Researcher: This site on a LysR family transcriptional regulator from Pseudomonas viridiflava mixes nonpolar helical surface with histidines and charged side chains. How can an antibody Fv cover the greasy parts while satisfying the polar ones?

The target: MINHPQHKKYFAMRRLNLNHLHTFSLVIAHGSFSAAAERLHLTQPAVSLQVRQLEDQLNLRLIERVGKRLKPTSAGGALLQHISRTAAVVEDTLL

The starting Fv: VH: EVQLVQSGAEVKKPGDSLKISCKGSGYTFTDFFIGWVRQKPGKGLEWMGIIFVEYSVKRYSPSSLGQVSISVDKSISTAYLQWSSLKASDTAMYYCARTGEDEDTDSITGAFEYWGQGTLVTVSS VL: QSVLTQPPSVSAAPGQKVTISCSGSNSNIGRNYVSWYQQLPETAPKLLIYENNKRPSGIPDRFSGSKSGTSATLGITGLQTGDEADYYCGTEGFFGRAGVFGTGTKVTVL

In silico complex, binder last:
């Protein structure tokens, strides 16, 4: 087993979890961890953990915790555009 | 009071460009999605796409992707639907709509709660 | 391209109940919340039901919604002549998935 610090980080980056991306997109769409959790049939702590794991994996903050609703950071906004474009292309292909 | 006011009716020819508008008032424009819904003559509602205003992040339906462009100008609280080259099949009523809010969870819903009056676009030769 | 299937029309006498079905699939209704819209002649749609069964402020409780599996239902009790309109179901659309509307149902009050 090769336990090299760069290998560990590299493997984490290669294994982006599509469920975590989806969870992130729902949190932002609703502006709420609890609303996203309801739609995913998950607990709010589970949703928060999935977003935190995504942030750790990317080494980027994706959400700002200010005001009435959760909002994306600049990096979070850029990721949302890619999530949205990729999902639209896949949906168009399947139809 | 939340209001969405759309630009006036348009009569165009195939190949024309067009940009129609939807001005929001009575709420914080950047806090919600604006969606566009098409209704061809005598037909049902068709979901075209949405934009989350604050970040200008868009999602199109498969039939709208690559066919129209959704955009916003936050400085004047206005969303746009734009064609570079209209077709006769683009003849329809176009509605803009804002997503709703669930006051219990203080979250954005995925339903269209407020609607503009519609913009009739007629494309004929 | 995807569409939710509704009956083309339903009718009943004033004071009666009508139900409108909305049939979809696991990929739309099965995974998403359902909303219902009323469109009176020559007007913009109006939201009646969101998140399967919730009413926005100002919608009377004689309008009700439910969802089971891949189908949803709008119920209208105490039917009034002012309820004569087209009714559409729809699913939520966000970054990961486009929304879709049903084919529409014309309600006729006899």
């Amino acid at each position: 087993m090769i336990n090299h610090p760069q290998h560990k980080k590299y493997f984490a980056m290669r294994r982006l979890n599509l469920n975590h991306l989806h969870t992130f997109s729902l949190v932002i769409a609703h502006g709420s961890f609890s609303a996203a959790a309801e739609r995913l049939h998950l607990t709010q702590p589970a949703v928060s953990l999935q977003v935190r794991q995504l942030e750790d994996q990317l080494n980027l903050r994706l959400i700002e915790r200010v005001g009435k609703r959760l909002k994306p950071t600049s990096a979070g906004g850029a990721l949302l555009q890619h999530i949205s474009r990729t999902a639209a292309v896949v949906e168009d292909t399947l139809l | 009071e939340v209001q969405l006011v759309q630009s006036g009716a348009e009569v165009k020819k195939p190949g024309d460009s067009l940009k129609i508008s939807c001005k929001g008032s009575g709420y914080t424009f950047t806090d919600f999605f604006i969606g566009w819904v098409r209704q061809k003559p005598g037909k049902g509602l068709e979901w075209m796409g949405i934009i989350f205003v604050e970040y200008s992040v868009k999602r199109y339906s498969p039939s709208s992707l690559g066919q129209v462009s959704i955009s916003v100008d936050k400085s004047i609280s206005t969303a746009y639907l734009q064609w570079s080259s209209l077709k006769a099949s683009d003849t329809a009523m176009y509605y803009c709509a804002r997503t709703g809010e669930d006051e219990d969870t203080d979250s954005i819903t995925g339903a269209f709660e407020y609607w503009g009056q519609g913009t009739l676009v007629t494309v004929s030769s | 391209q995807s569409v939710l299937t509704q009956p083309p029309s339903v009718s009943a006498a004033p004071g009666q109940k009508v139900t409108i079905s909305c049939s979809g699939s696991n990929s739309n209704i099965g995974r998403n919340y359902v909303s219902w819209y009323q469109q009176l002649p020559e007007t913009a749609p109006k939201l009646l039901i969101y998140e399967n069964n919730k009413r926005p402020s100002g919608i009377p409780d004689r309008f009700s919604g439910s969802k089971s599996g891949t189908s949803a239902t709008l119920g209208i009790t105490g039917l009034q002549t002012g309820d004569e309109a087209d009714y559409y179901c729809g699913t939520e659309g966000f970054f990961g998935r486009a929304g879709v509307f049903g084919t529409g149902t014309k309600v006729t009050v006899l």

Modeller: All structures and binding effects here are computed, not measured, and may be mistaken. Numbering is sequential along each chain. Antibody residues carry VH or VL, and the rest are the target's. The starting Fv is our initial baseline.

Researcher: What does VL F95L do?

Modeller: Computed binding goes down sharply. The phenylalanine in CDR-L3 rests against S25, I28, A29 and L80, and with leucine the model cannot place the antibody reliably. Being hydrophobic is apparently not enough; the patch may need a broad ring.

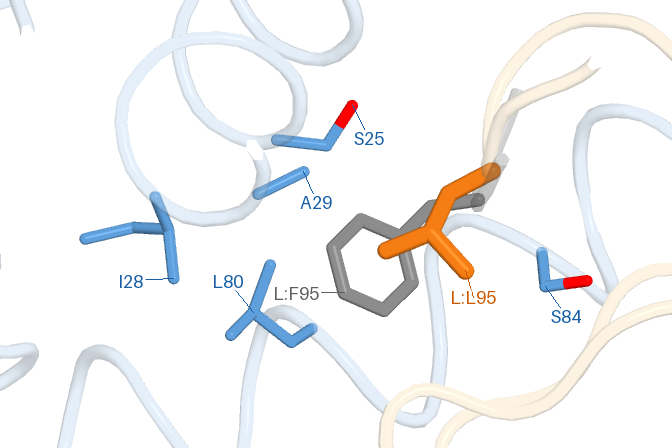
VL F95L near S25, I28, A29 and L80, with the old side chain gray, the new one orange and target residues blue. Each close-up shows one of several predicted models, with close polar atoms joined by dashes; the description keeps to bonds found in a majority of the models.

Researcher: And VH R59Y + VL G96T?

Modeller: A large predicted loss. VH R59, in CDR-H2, lies along S84, A87 and A88 and pairs with E91, while VL G96 only grazes A87. The variant's pose is uncertain. Tyrosine gives up the charge and threonine restricts the loop, so either could be responsible.

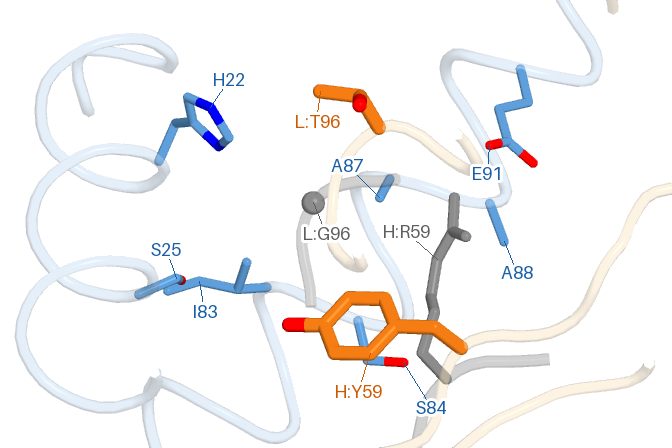
VH R59Y + VL G96T near S84, A87, A88 and E91.

Researcher: What about VH R59I + VL F94L?

Modeller: Computed binding drops steeply, and no dependable pose emerges. Isoleucine cannot form arginine's salt bridge with E91, and leucine removes the CDR-L3 ring that covers A29 and H30. This trial cannot separate the effects.

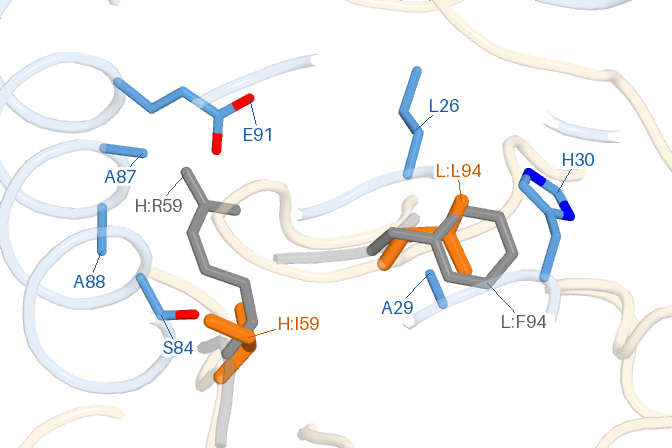
VH R59I + VL F94L near A29, H30, A87 and E91.

Researcher: How does VH V57M + VL F95Y fare?

Modeller: The predicted loss is large. VH V57 sits against L80 and Q81, and VL F95 also meets L80. Methionine adds length and tyrosine brings a hydroxyl to a mostly nonpolar patch. Either might fit poorly, but the pose is too uncertain to tell.

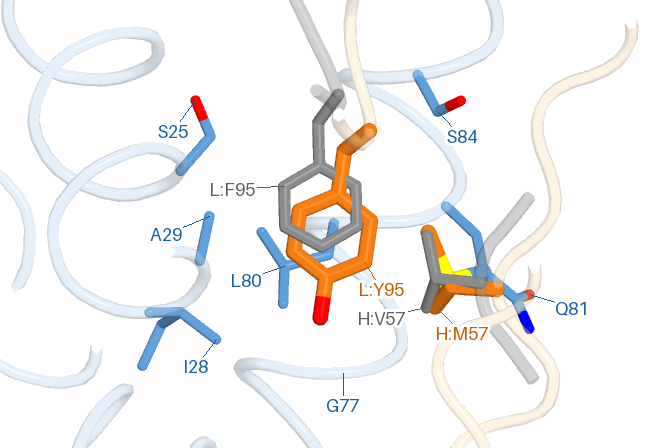
VH V57M + VL F95Y near I28, L80 and Q81.

Researcher: And VL F95G?

Modeller: Computed binding falls a long way, with no settled pose. Glycine leaves no side chain to cover I28, A29 and L80. Together with the leucine result, this suggests that the ring anchors the interface.

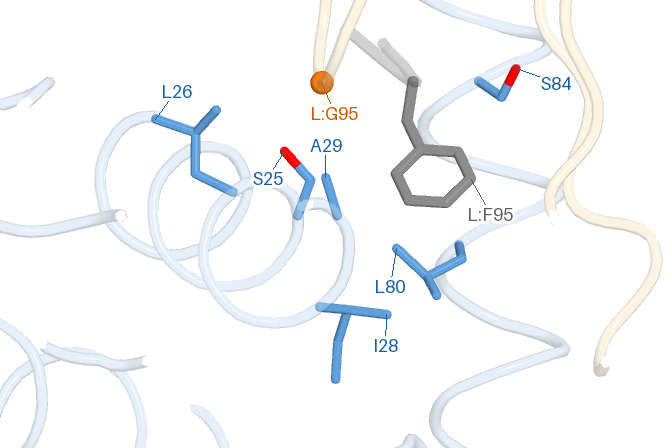
VL F95G overlaid on the baseline pose, near I28, A29 and L80.

Researcher: What happens with VH F33L + VH Y55F?

Modeller: A predicted gain, and the pair enters the baseline. In CDR-H1, leucine only brushes A29, where phenylalanine packed. VH F55 keeps the P72 contact, adds G77 and hydrogen bonds to Q81 through its backbone. Meanwhile R39 trades salt bridges with VL E51 and VL E92 for a bond to the latter's backbone and packing with VL F94. The interface seems to resettle, and neither substitution can take sole credit.

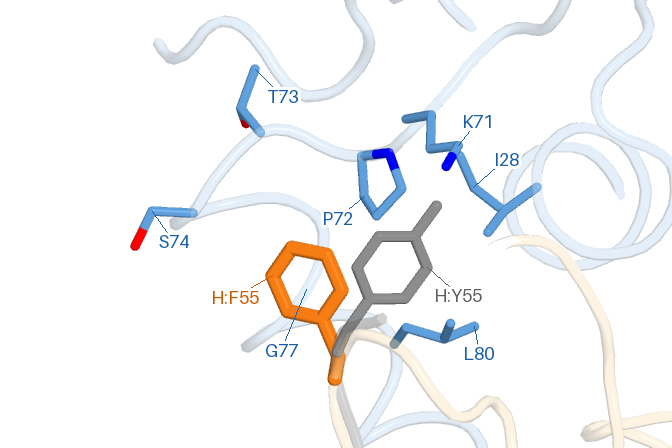
VH Y55F near P72, G77 and L80.

Researcher: What about VH F52V + VH D106S?

Modeller: Computed binding goes far down, and the placement becomes unreliable. VH F52 spans I28, P72 and L80, a reach valine probably lacks. VH D106, in CDR-H3, lies against K68, and serine removes a negative charge beside that lysine. Both could contribute.

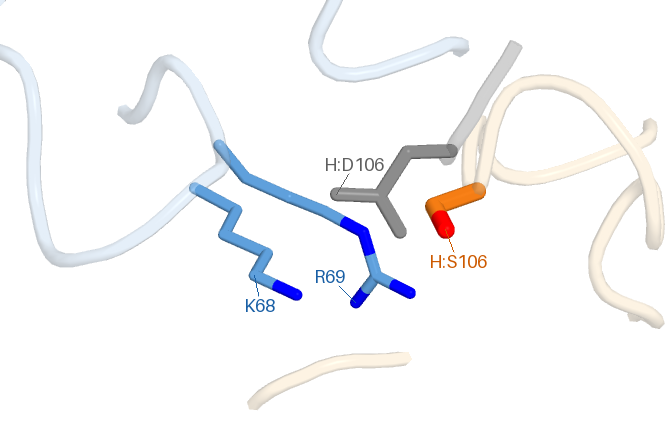
VH D106S near K68 and R69.

Researcher: And VL Y33L + VL E92Q?

Modeller: This brings a large predicted loss. VL Y33, in CDR-L1, packs against R39 and hydrogen bonds to its backbone; leucine loses the bond and hardly reaches it. Glutamine keeps VL E92's backbone bond to R39 but drops the charge. Hydrogen bonds to Q81 and E91 also vanish. A looser hold on R39 is a plausible cause.

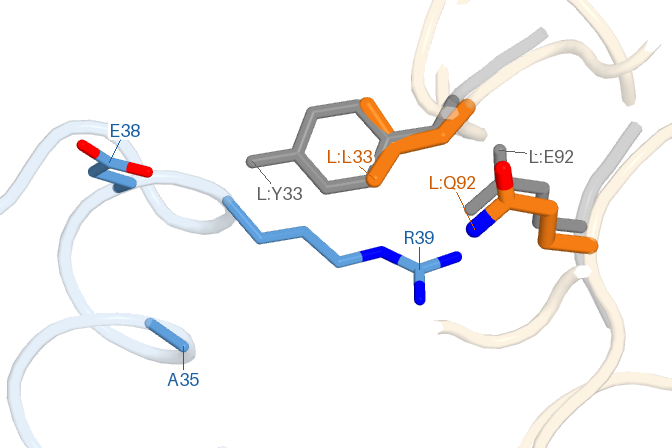
VL Y33L + VL E92Q near A35, E38 and R39.

Researcher: How about VL E92H + VL F94L?

Modeller: Computed binding declines heavily, leaving no trustworthy pose. In the baseline both residues meet R39, and VL F94 also touches L26. Removing an acid and an aromatic ring together may leave that arginine poorly accommodated.

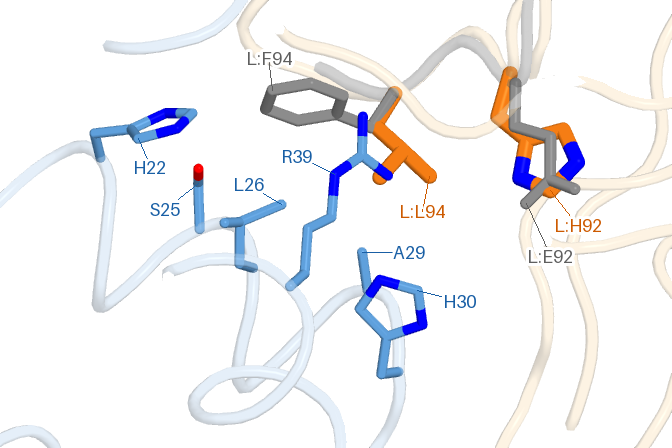
VL E92H + VL F94L near L26, A29 and R39.

Researcher: What does VH S107A + VL F94L give?

Modeller: Computed binding is essentially unchanged, so the baseline stays. Alanine only skims H30, where serine packed. VL L94 lies on A29 and H30 instead of L26 and R39, and R39 regains its salt bridges while some contacts with E91 go. Leucine seems tolerable here, which casts suspicion on its partners in the earlier trials without proving anything.

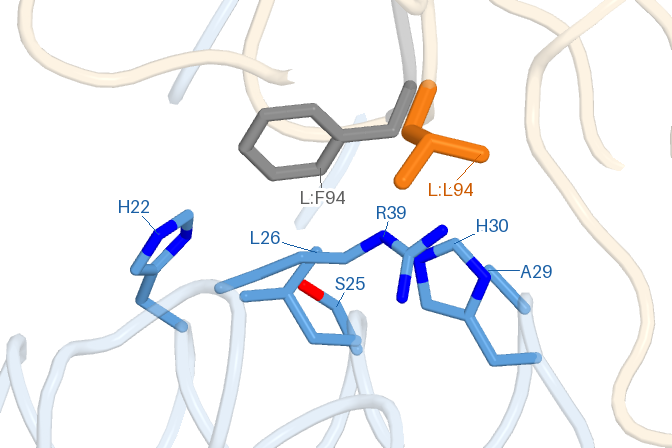
VL F94L near L26, A29, H30 and R39.

Researcher: And VH T30Q?

Modeller: No appreciable predicted change, and it is not kept. Neither side chain touches the target consistently from this CDR-H1 position. The VH F55 backbone bond to Q81 disappears, apparently at little cost.

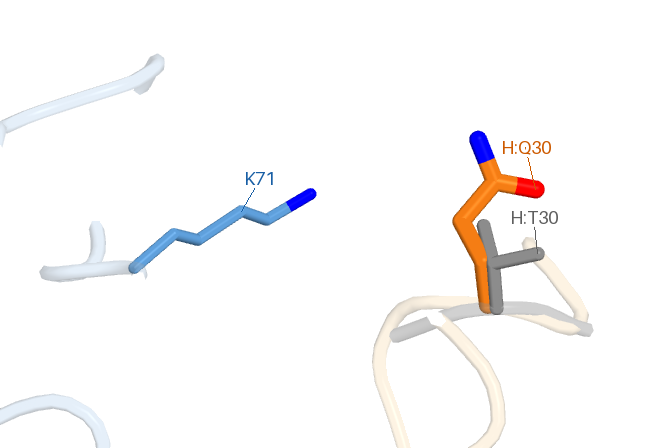
VH T30Q near K71.

Researcher: What about VH E54D?

Modeller: Computed binding goes up, and this becomes the baseline. Glutamate in CDR-H2 forms a salt bridge with K71, whereas the shorter aspartate makes only glancing contact. The VL E92 backbone bond to R39 goes too. The contacts do not explain the gain.

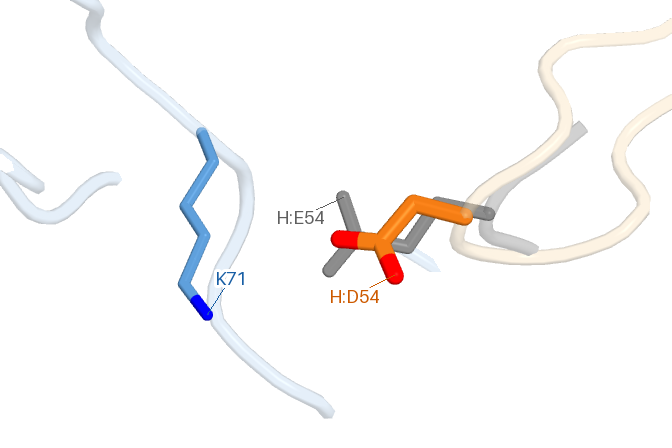
VH E54D near K71.

Researcher: How does VL Y33E + VL F94L turn out?

Modeller: It is a large predicted loss. Glutamate still lies against R39 but lacks tyrosine's bond to its backbone, and leucine shifts from A29 and H30 to L26. R39 gains a salt bridge with VL E51 and loses a hydrogen bond from VL N32. Since VL F94L was tolerated with VH S107A, the missing tyrosine is the likelier cause.

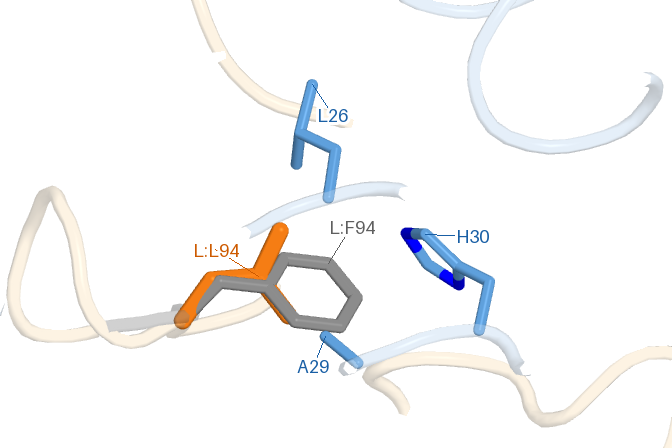
VL F94L near L26, A29 and H30.

Researcher: And VH I108E?

Modeller: Computed binding goes down markedly. This CDR-H3 residue keeps its backbone bonds and packing with H30, and even gains a salt bridge with R69. However, VH D106 loses its backbone bond to R69 and VH S107 its packing on H30. Partly burying a carboxylate in an already acidic loop may cost more than the bridge repays.

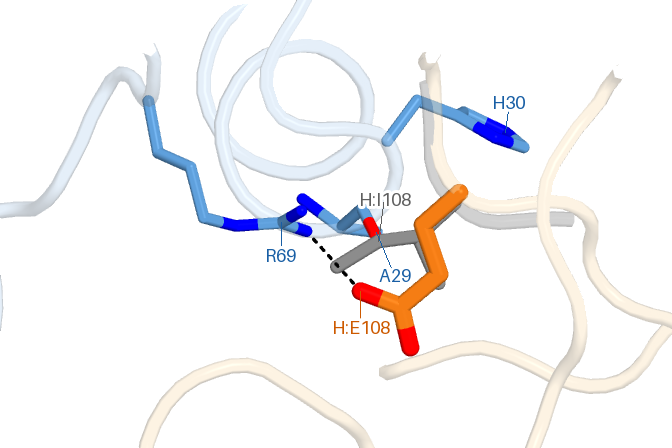
VH I108E near A29, H30 and R69.

Researcher: What about VL F95T + VL G96R?

Modeller: Another large predicted loss, without a credible pose. Threonine removes the ring from A29 and L80, and arginine adds bulk and charge where glycine just skirts A87. Earlier trials suggest that losing the ring could be enough.

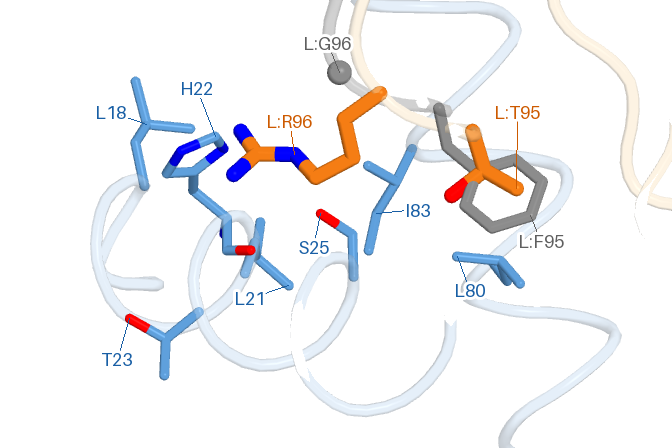
VL F95T + VL G96R overlaid on the baseline pose, near H22, S25 and L80.

Researcher: And VH F55Y + VH G110L?

Modeller: Computed binding rises, and both are kept. The restored tyrosine covers P72, T73, S74 and G77 as phenylalanine did, and adds a hydrogen bond to the S74 backbone. Leucine in CDR-H3 reaches A29 and H30, where glycine had no lasting contact, while VH S107 and VL F94 leave H30. VL K54 also pairs with E38. Added nonpolar cover and a satisfied hydroxyl could both help; their shares are unknown.

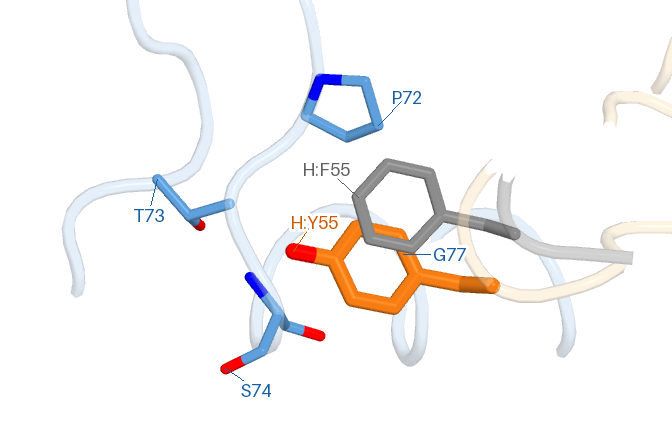
VH F55Y near P72, T73, S74 and G77.

Researcher: Which design is best overall?

Modeller: This latest one, with a confidently modelled interface and a large predicted gain over the start. Its net substitutions are VH F33L + VH E54D + VH G110L.

Its sequence: VH: EVQLVQSGAEVKKPGDSLKISCKGSGYTFTDFLIGWVRQKPGKGLEWMGIIFVDYSVKRYSPSSLGQVSISVDKSISTAYLQWSSLKASDTAMYYCARTGEDEDTDSITLAFEYWGQGTLVTVSS VL: QSVLTQPPSVSAAPGQKVTISCSGSNSNIGRNYVSWYQQLPETAPKLLIYENNKRPSGIPDRFSGSKSGTSATLGITGLQTGDEADYYCGTEGFFGRAGVFGTGTKVTVL

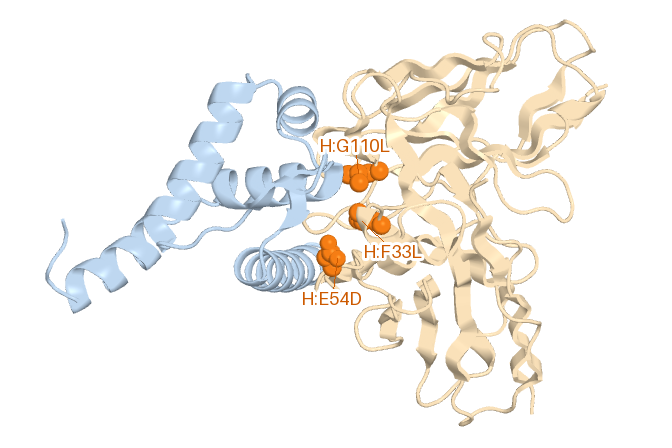
The final complex, with the target pale blue, the binder pale orange and side chains that differ from the start as orange spheres.

Researcher: So what does this target want from a binder?

Modeller: The predictions favor nonpolar cover over I28, A29, H30 and L80. The clearest evidence is for phenylalanine at VL 95 and for isoleucine over glutamate at VH 108. VH F52 and VH L110 extend that cover, with an aromatic ring at VH 55 along P72 to G77.

Around it, they favor aspartate at VH 54, which does pair with K71 in the final model, and acids at VH 101 and VH 106 facing K68 and R69. VH R59 answers E91, and VL Y33 lies against R39. Apart from VH 54, these preferences rest on contacts or paired substitutions.

The predictions argue against shrinking VL F95, stripping the rings from VH F52 or VL Y33, and trading a packed nonpolar side chain for a charge merely to add a salt bridge.